# Mutating a nanobody against a CdvA-like coiled-coil protein

The target is a CdvA-like coiled-coil domain-containing protein from the TACK group.

Target sequence: MSVLNKIKSFFTKLFGTKQSAVGTVVEEKKEMHPLEVKMRELLKEKEIIRAEIENLEKLYDSGSITAMEHDKLMREKINKILEINREIAEIKRQLATEGILV

Starting nanobody, numbered sequentially along the chain: QVKLQESGGGLVQPGESLTLSCAVSVRRLFLYTFGWYRQAPGKQREMVASILGNGAIDYLDSVKGRFTVSRDNTKNTVKLQMNSLKPEDTAIYYCNAGSVLGDDSESYWGQGTQVTVSS

Folding the sequences together gives this model.
């Protein structure tokens, strides 16, 4: 093994490792992609509606609302959830084309 | 855990009808999107019909006008009415369910029922 190869190997190992540790190229600016921000907001909205659906189910199971009232209110909530699911799926598709996996 | 059980498959002549039924272990079917899928020998499984939690329905183009999907909340069943059957409809038919509230990656499948249309 030549001395030259040892020198090259040493510099590659040293600069590769030390450069990554010391000269950190990327300090994440902690900014989220706008679509990631929107998706987070949609997920929060979905969780609120999920809680509302669970409460409607409890009211129906206890007899506190009629079947007609339950059907009307539940249909409205399900429609909103389905719309949110479409928006999230579209955001995920767009982020994937930009190389961002969520 | 959702369990699905298909029934109603069989051997029929072209032009005849069959009704497939899927018994569902959950009471509130509107919390799920249901689909009927089919897989013919040597082919990939394909969606034939779907019914969303809100009642919206979609069909594979080649079955529009011949097939009708429905759900019955009182009997906890999802049905596929298949009219004017053709030899190319021969396949194993599967019922599928996915929770509207949950992650889309979670879905449940039945065992399948064979439909054979003689040629």

Every structure and outcome here is computed, with no laboratory measurement behind it.

## G53R

Should G53R be made, recognition of the target is predicted to deteriorate. The binder's Gly53, in CDR2, only grazes target Ile78, and with arginine there the complex cannot be modelled reliably. A long, charged side chain probably fits poorly so near a hydrophobic surface. The starting design remains the incumbent, the best design so far.

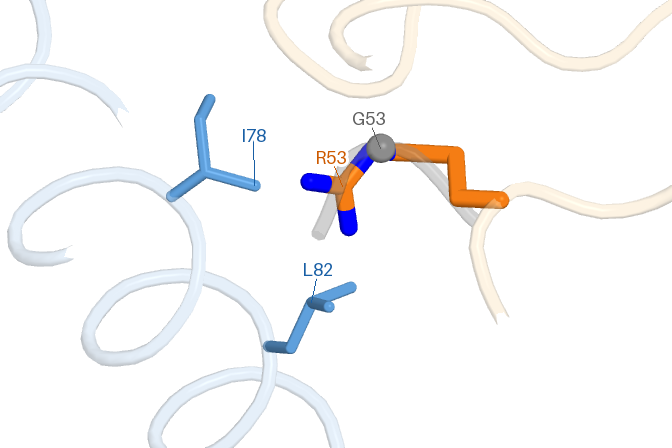
G53R beside target Ile78 and Leu82, with the old side chain gray, the new one orange and target residues blue. Only one of the repeated predictions is pictured each time, with dashes for its possible hydrogen bonds; the text counts only contacts that most of the models share.

## L101E

L101E seems, in the prediction, to diminish affinity. In CDR3, Leu101 rests against target Ile53 and forms a backbone hydrogen bond to target Arg50. Glutamate could in principle pair with that arginine, but the variant has no dependable binding arrangement and is dropped. Losing the nonpolar contact is a likely cause.

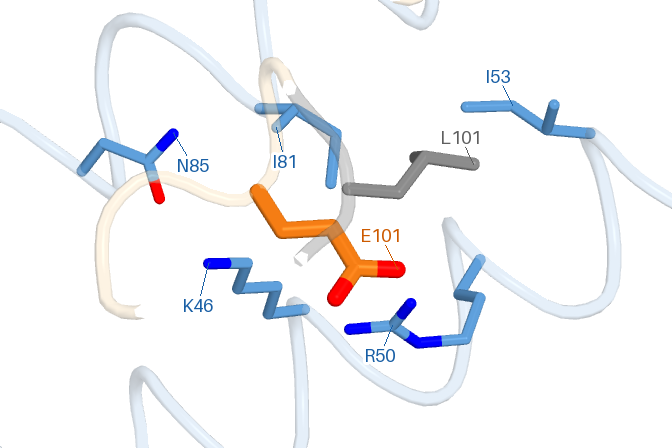
L101E laid onto the earlier design's pose, with target Arg50, Ile53 and Ile81.

## R27Q

When introduced into this binder, R27Q has no appreciable effect on predicted binding. Arg27 of CDR1 brushes target Tyr60 and Asp61, whereas glutamine makes no lasting contact. Elsewhere, binder Asp104 gains a salt bridge to target Lys92. Position 27 appears peripheral, and the incumbent stands.

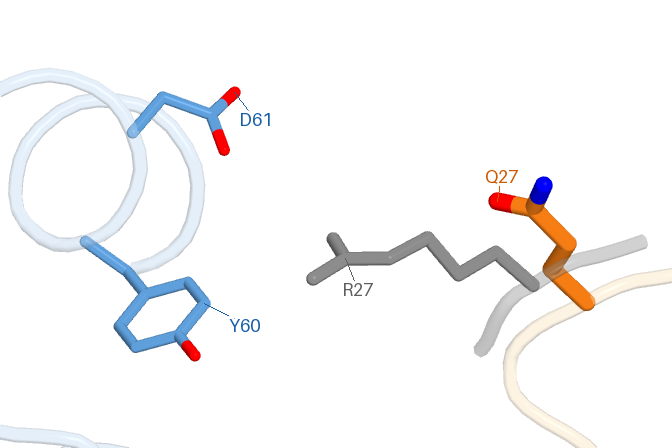
R27Q with target Tyr60 and Asp61.

## L31A

The computed effect of L31A on binding is unfavorable. Leu31, in CDR1, lightly touches target Ile53 and Ile78, and the alanine variant cannot be placed on the target with confidence. Even this light contact may matter, since a methyl group cannot reach as far. Leucine stays.

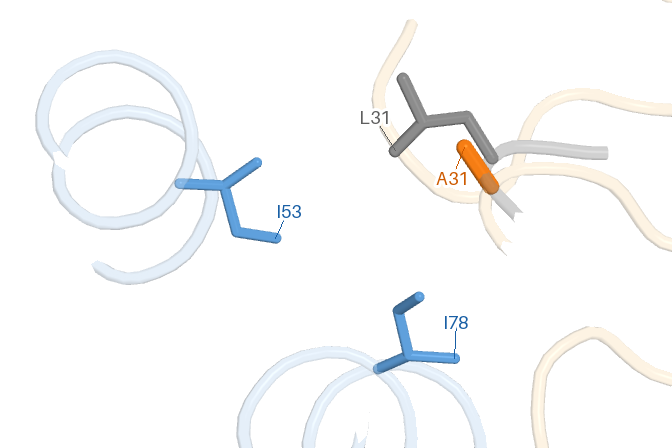
L31A with target Ile53 and Ile78.

## N54A

Should N54A be made, recognition is expected to suffer. The binder's Asn54, in CDR2, hydrogen-bonds to target Asn79 and lies against target Leu82. Alanine removes the amide and shortens the side chain, and the modelled complex becomes uncertain. Either loss could be responsible, and the mutation is discarded.

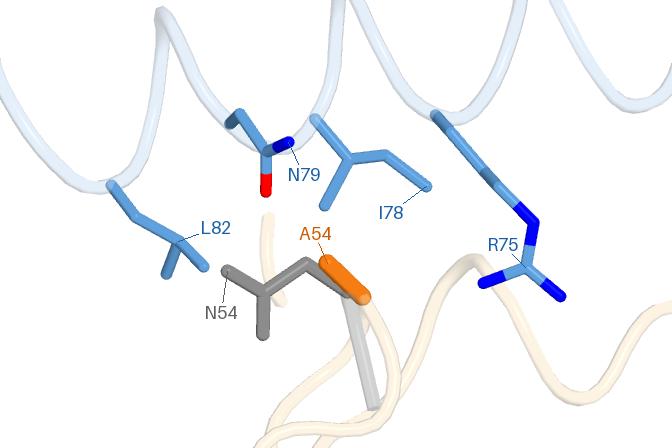
N54A with target Asn79 and Leu82.

## N54D

N54D seems to lower predicted affinity. Aspartate keeps the shape of asparagine but is charged and cannot donate a side-chain hydrogen bond. No reliable complex emerges, which suggests that the site by target Asn79 and Leu82 prefers a neutral amide. The incumbent is unchanged.

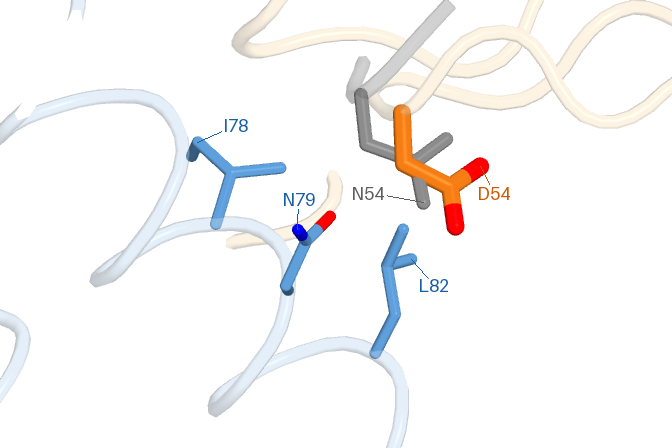
N54D with target Ile78, Asn79 and Leu82.

## G53S

Introduced into this binder, G53S leaves predicted binding about the same. Serine skims target Leu82 as well as Ile78, but the binder shifts and its Val100 loses packing against target Ile81. A small side chain is apparently tolerated here, though this one is not carried forward.

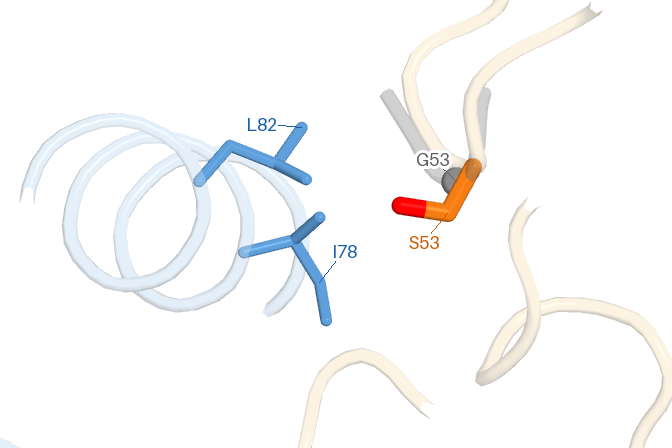
G53S with target Ile78 and Leu82.

## G53Y

The predicted effect of G53Y is unfavorable. Tyrosine puts a large ring where glycine just reaches target Ile78, and no trustworthy arrangement is found. Taken with arginine and serine, this points to limited room. The variant is set aside.

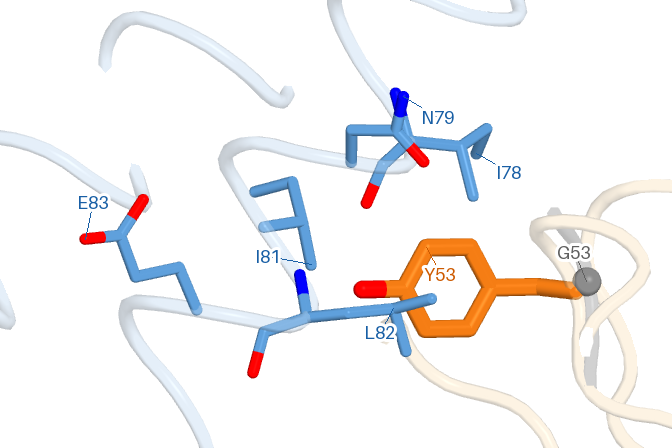
G53Y laid onto the earlier design's pose, with target Ile78, Asn79 and Leu82.

## L31W

Should L31W be made, modelled recognition declines. Tryptophan offers more nonpolar surface than leucine, yet the light contacts with target Ile53 and Ile78 give way to an uncertain complex. As alanine also fares worse, the site seems to need a particular size. Leu31 is retained.

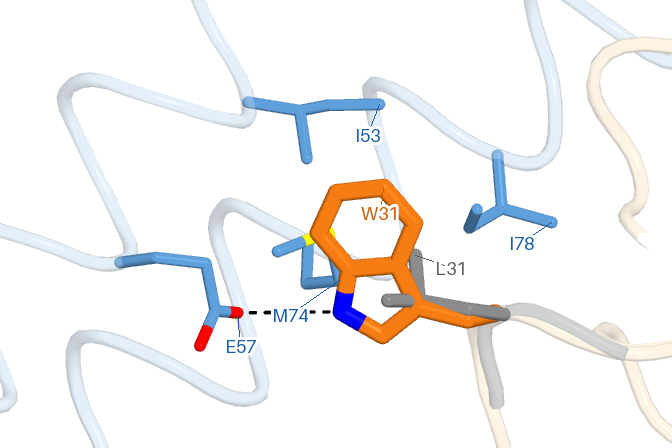
L31W with target Ile53, Glu57, Met74 and Ile78.

## V100I

V100I seems to enhance predicted affinity. Val100 of CDR3 nestles against target Ile78, Ile81 and Leu82, with a backbone hydrogen bond to target Asn85. Isoleucine keeps all of these. No new partner explains the gain, but the extra carbon plausibly fills this hydrophobic patch more fully while preserving valine's β-branched shape. This variant becomes the incumbent.

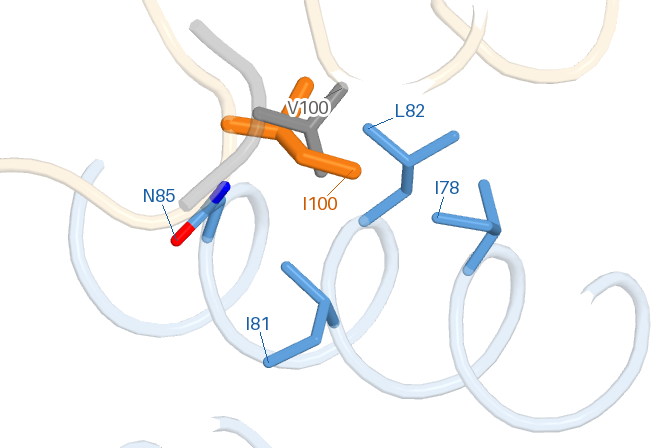
V100I with target Ile78, Ile81, Leu82 and Asn85.

## G53M

When introduced into the new incumbent, G53M severely impairs predicted binding. Gly53 now skirts both target Ile78 and Leu82, and with methionine the binder has no convincing placement. Methionine is flexible and nonpolar, so its length is the more likely problem. The mutation is dropped.

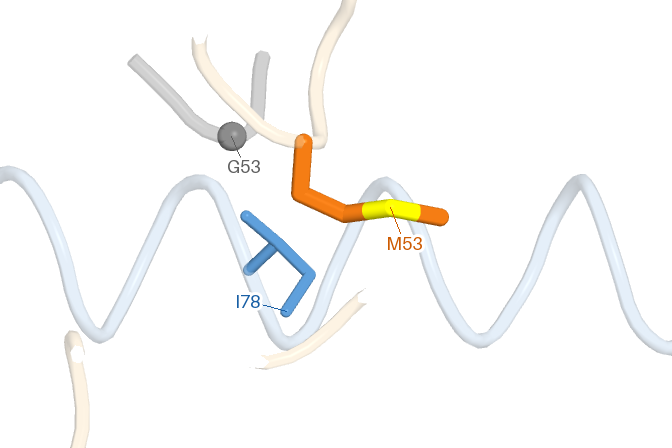
G53M with target Ile78.

## N54D in the V100I background

The computed effect of N54D is unfavorable here too. In this incumbent, Asn54 lies against target Leu82 without the hydrogen bond to Asn79, and aspartate keeps that packing. The contacts therefore do not explain the decline, although a charge beside a leucine may be costly. Asparagine stays.

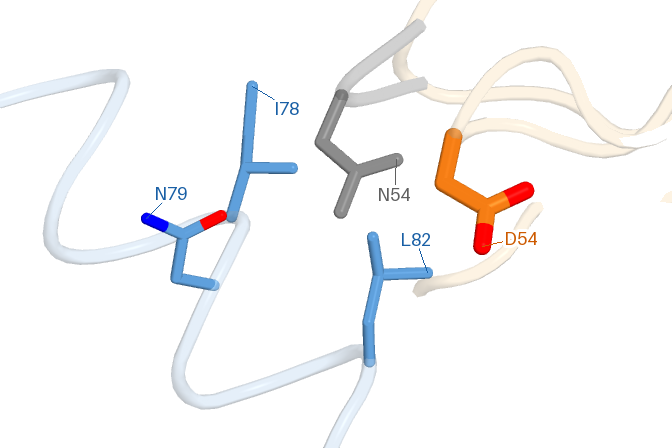
N54D in the V100I background, with target Ile78, Asn79 and Leu82.

## G102T

Should G102T be made, recognition is predicted to continue essentially unaltered. Gly102 of CDR3 hydrogen-bonds to target Lys46 through its backbone, which threonine can do equally well. Binder Ile100 gains a backbone bond to the same lysine, but without overall benefit, and the incumbent holds.

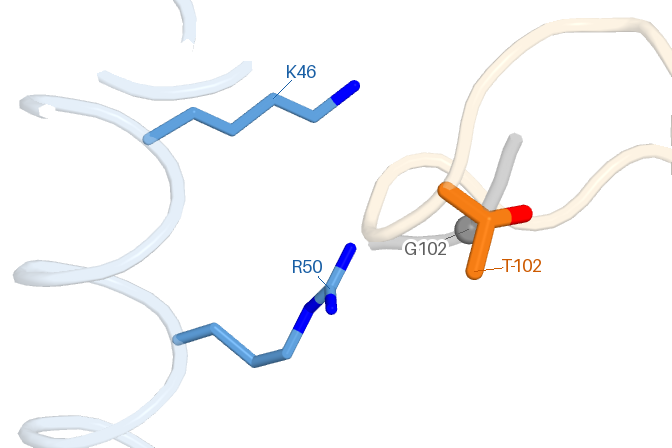
G102T with target Lys46 and Arg50.

## D104Y

D104Y seems to leave modelled affinity intact. Asp104, also in CDR3, makes only glancing contact with target Lys92, and tyrosine finds no stable partner. Binder Ile100 again picks up the backbone bond to target Lys46. The aspartate appears dispensable in this background, but replacing it gains nothing, so it remains.

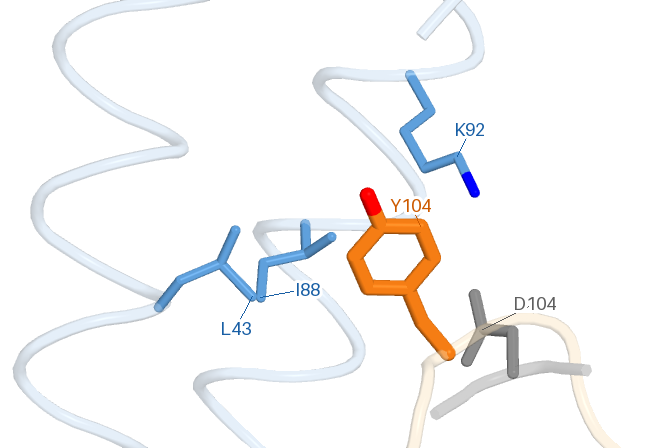
D104Y with target Leu43, Ile88 and Lys92.

## G102Q

Placed in the incumbent, G102Q has little effect on predicted binding. The backbone hydrogen bond to target Lys46 is lost, and glutamine merely brushes Lys46 and Arg50. That bond thus seems inessential, and the position permissive. Glycine is kept.

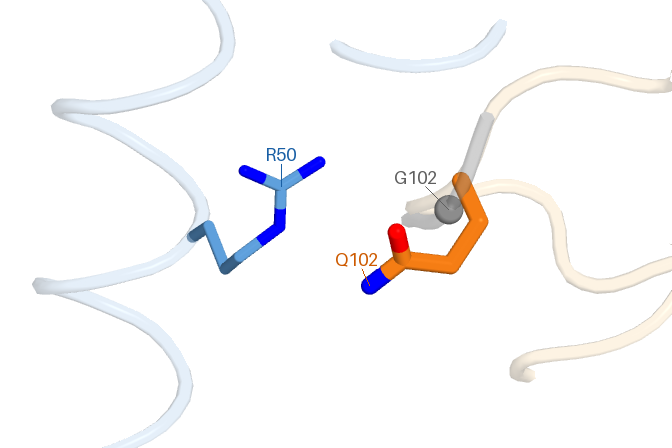
G102Q with target Arg50.

## L31I

The predicted effect of L31I is unfavorable. Both isomers touch target Ile78 lightly. Elsewhere, binder Arg27 gains a salt bridge to target Glu57, while Gly102 loses its bond to target Lys46. These changes give no clear explanation, but branching nearer the backbone may disturb CDR1. The incumbent stands.

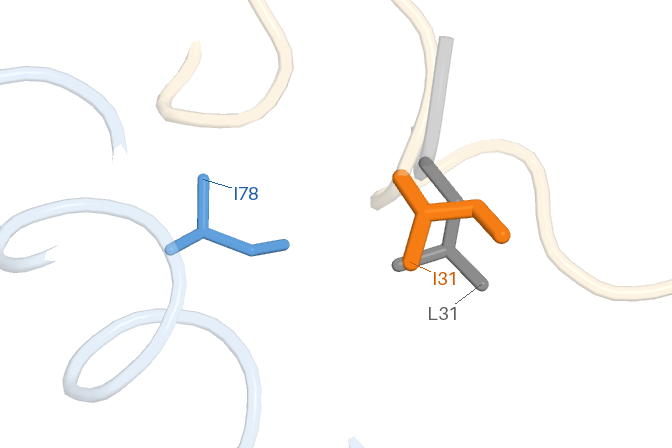
L31I with target Ile78.

## T33N

Should T33N be made, recognition is expected to improve. Thr33 of CDR1 has no persistent target contact, whereas asparagine just reaches target Leu82. Binder Ile100 gains the backbone bond to target Lys46, and binder Leu52 loses its packing on Leu82. That same bond appears with G102T and D104Y without benefit, so the cause is unclear and may be a subtle adjustment of the loops. The new incumbent is V100I+T33N.

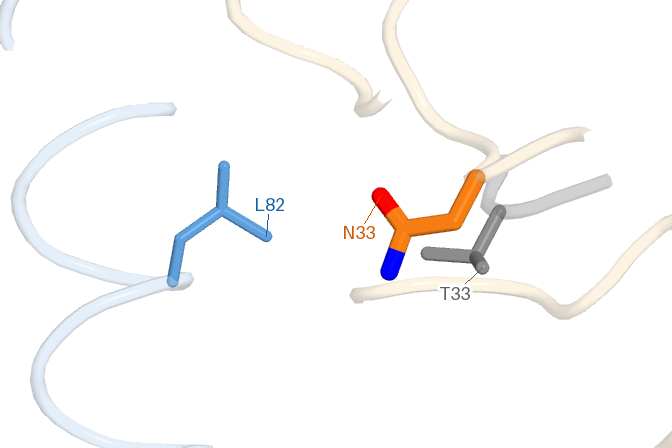
T33N with target Leu82.

## G53A

G53A seems to raise computed affinity. Like glycine, alanine only grazes target Ile78 and Leu82, and the contact changes lie elsewhere. Binder Arg28 and Asp103 gain salt bridges to target Glu54 and Lys92, respectively. Binder Leu31 settles against target Ile53, while Phe30 loses its packing on target Ile78.

A methyl group may steady CDR2 and reseat the binder, without serine's polarity or the bulk of arginine, tyrosine and methionine. G53A joins the incumbent.

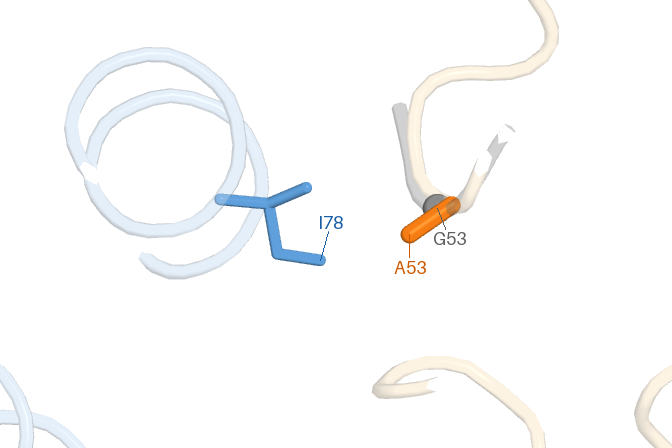
G53A with target Ile78.

## L31Y

When introduced into this incumbent, L31Y greatly impairs predicted binding. Leu31 now sits against both target Ile53 and Ile78. Tyrosine keeps Ile53 and adds a hydrogen bond to target Glu57, but gives up Ile78, and the salt bridges from binder Arg28 to Glu54 and Asp103 to Lys92 disappear. The ring probably unsettles the wider interface at a cost its new bond cannot repay. The variant is discarded.

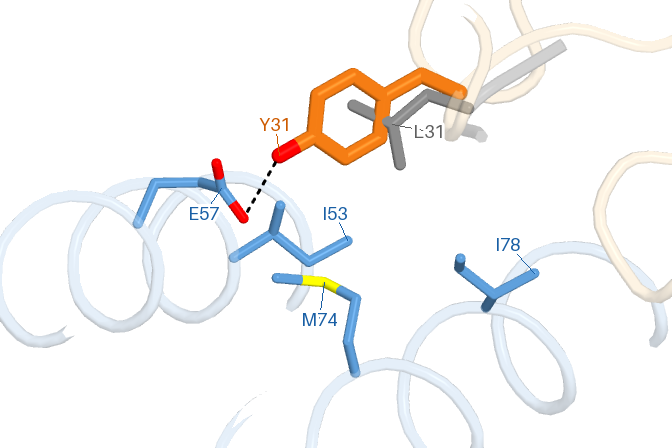
L31Y with target Ile53, Glu57, Met74 and Ile78.

## The final design

The best design is V100I+T33N+G53A. Its interface is modelled with confidence, and it is predicted to bind far better than the starting nanobody.

Final sequence: QVKLQESGGGLVQPGESLTLSCAVSVRRLFLYNFGWYRQAPGKQREMVASILANGAIDYLDSVKGRFTVSRDNTKNTVKLQMNSLKPEDTAIYYCNAGSILGDDSESYWGQGTQVTVSS

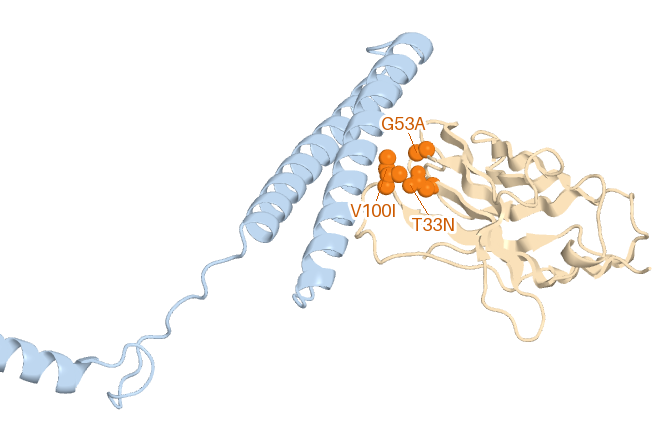
The whole final complex, with the target pale blue, the binder pale orange and side chains that differ from the start as orange spheres.

## What this target wants from a binder

The predictions favor closely fitted aliphatic side chains on the target's hydrophobic helical surface. Binder Ile100 covers target Ile78, Ile81 and Leu82, with backbone bonds to Lys46 and Asn85. Binder Leu31 spans target Ile53 and Ile78, and outperforms every replacement tried. Binder Leu101 lies against target Arg50 and Ile81, and Phe30 against Met74, though position 30 is untested.

Near target Leu82, the predictions favor alanine at binder position 53 and asparagine at 33 and 54, the last hydrogen-bonding to target Asn79. Complementary charges complete the modelled interface: binder Arg28 pairs with target Glu54, and Asp103 and Asp104 with target Lys92. The substitutions tried at binder positions 27, 102 and 104 make little difference.

The predictions disfavor bulk at binder position 53, alanine at 54, acidic residues at 54 or 101, and smaller, β-branched or aromatic replacements for Leu31. Where the fit is already close, they reward adding a single carbon more than adding a large side chain.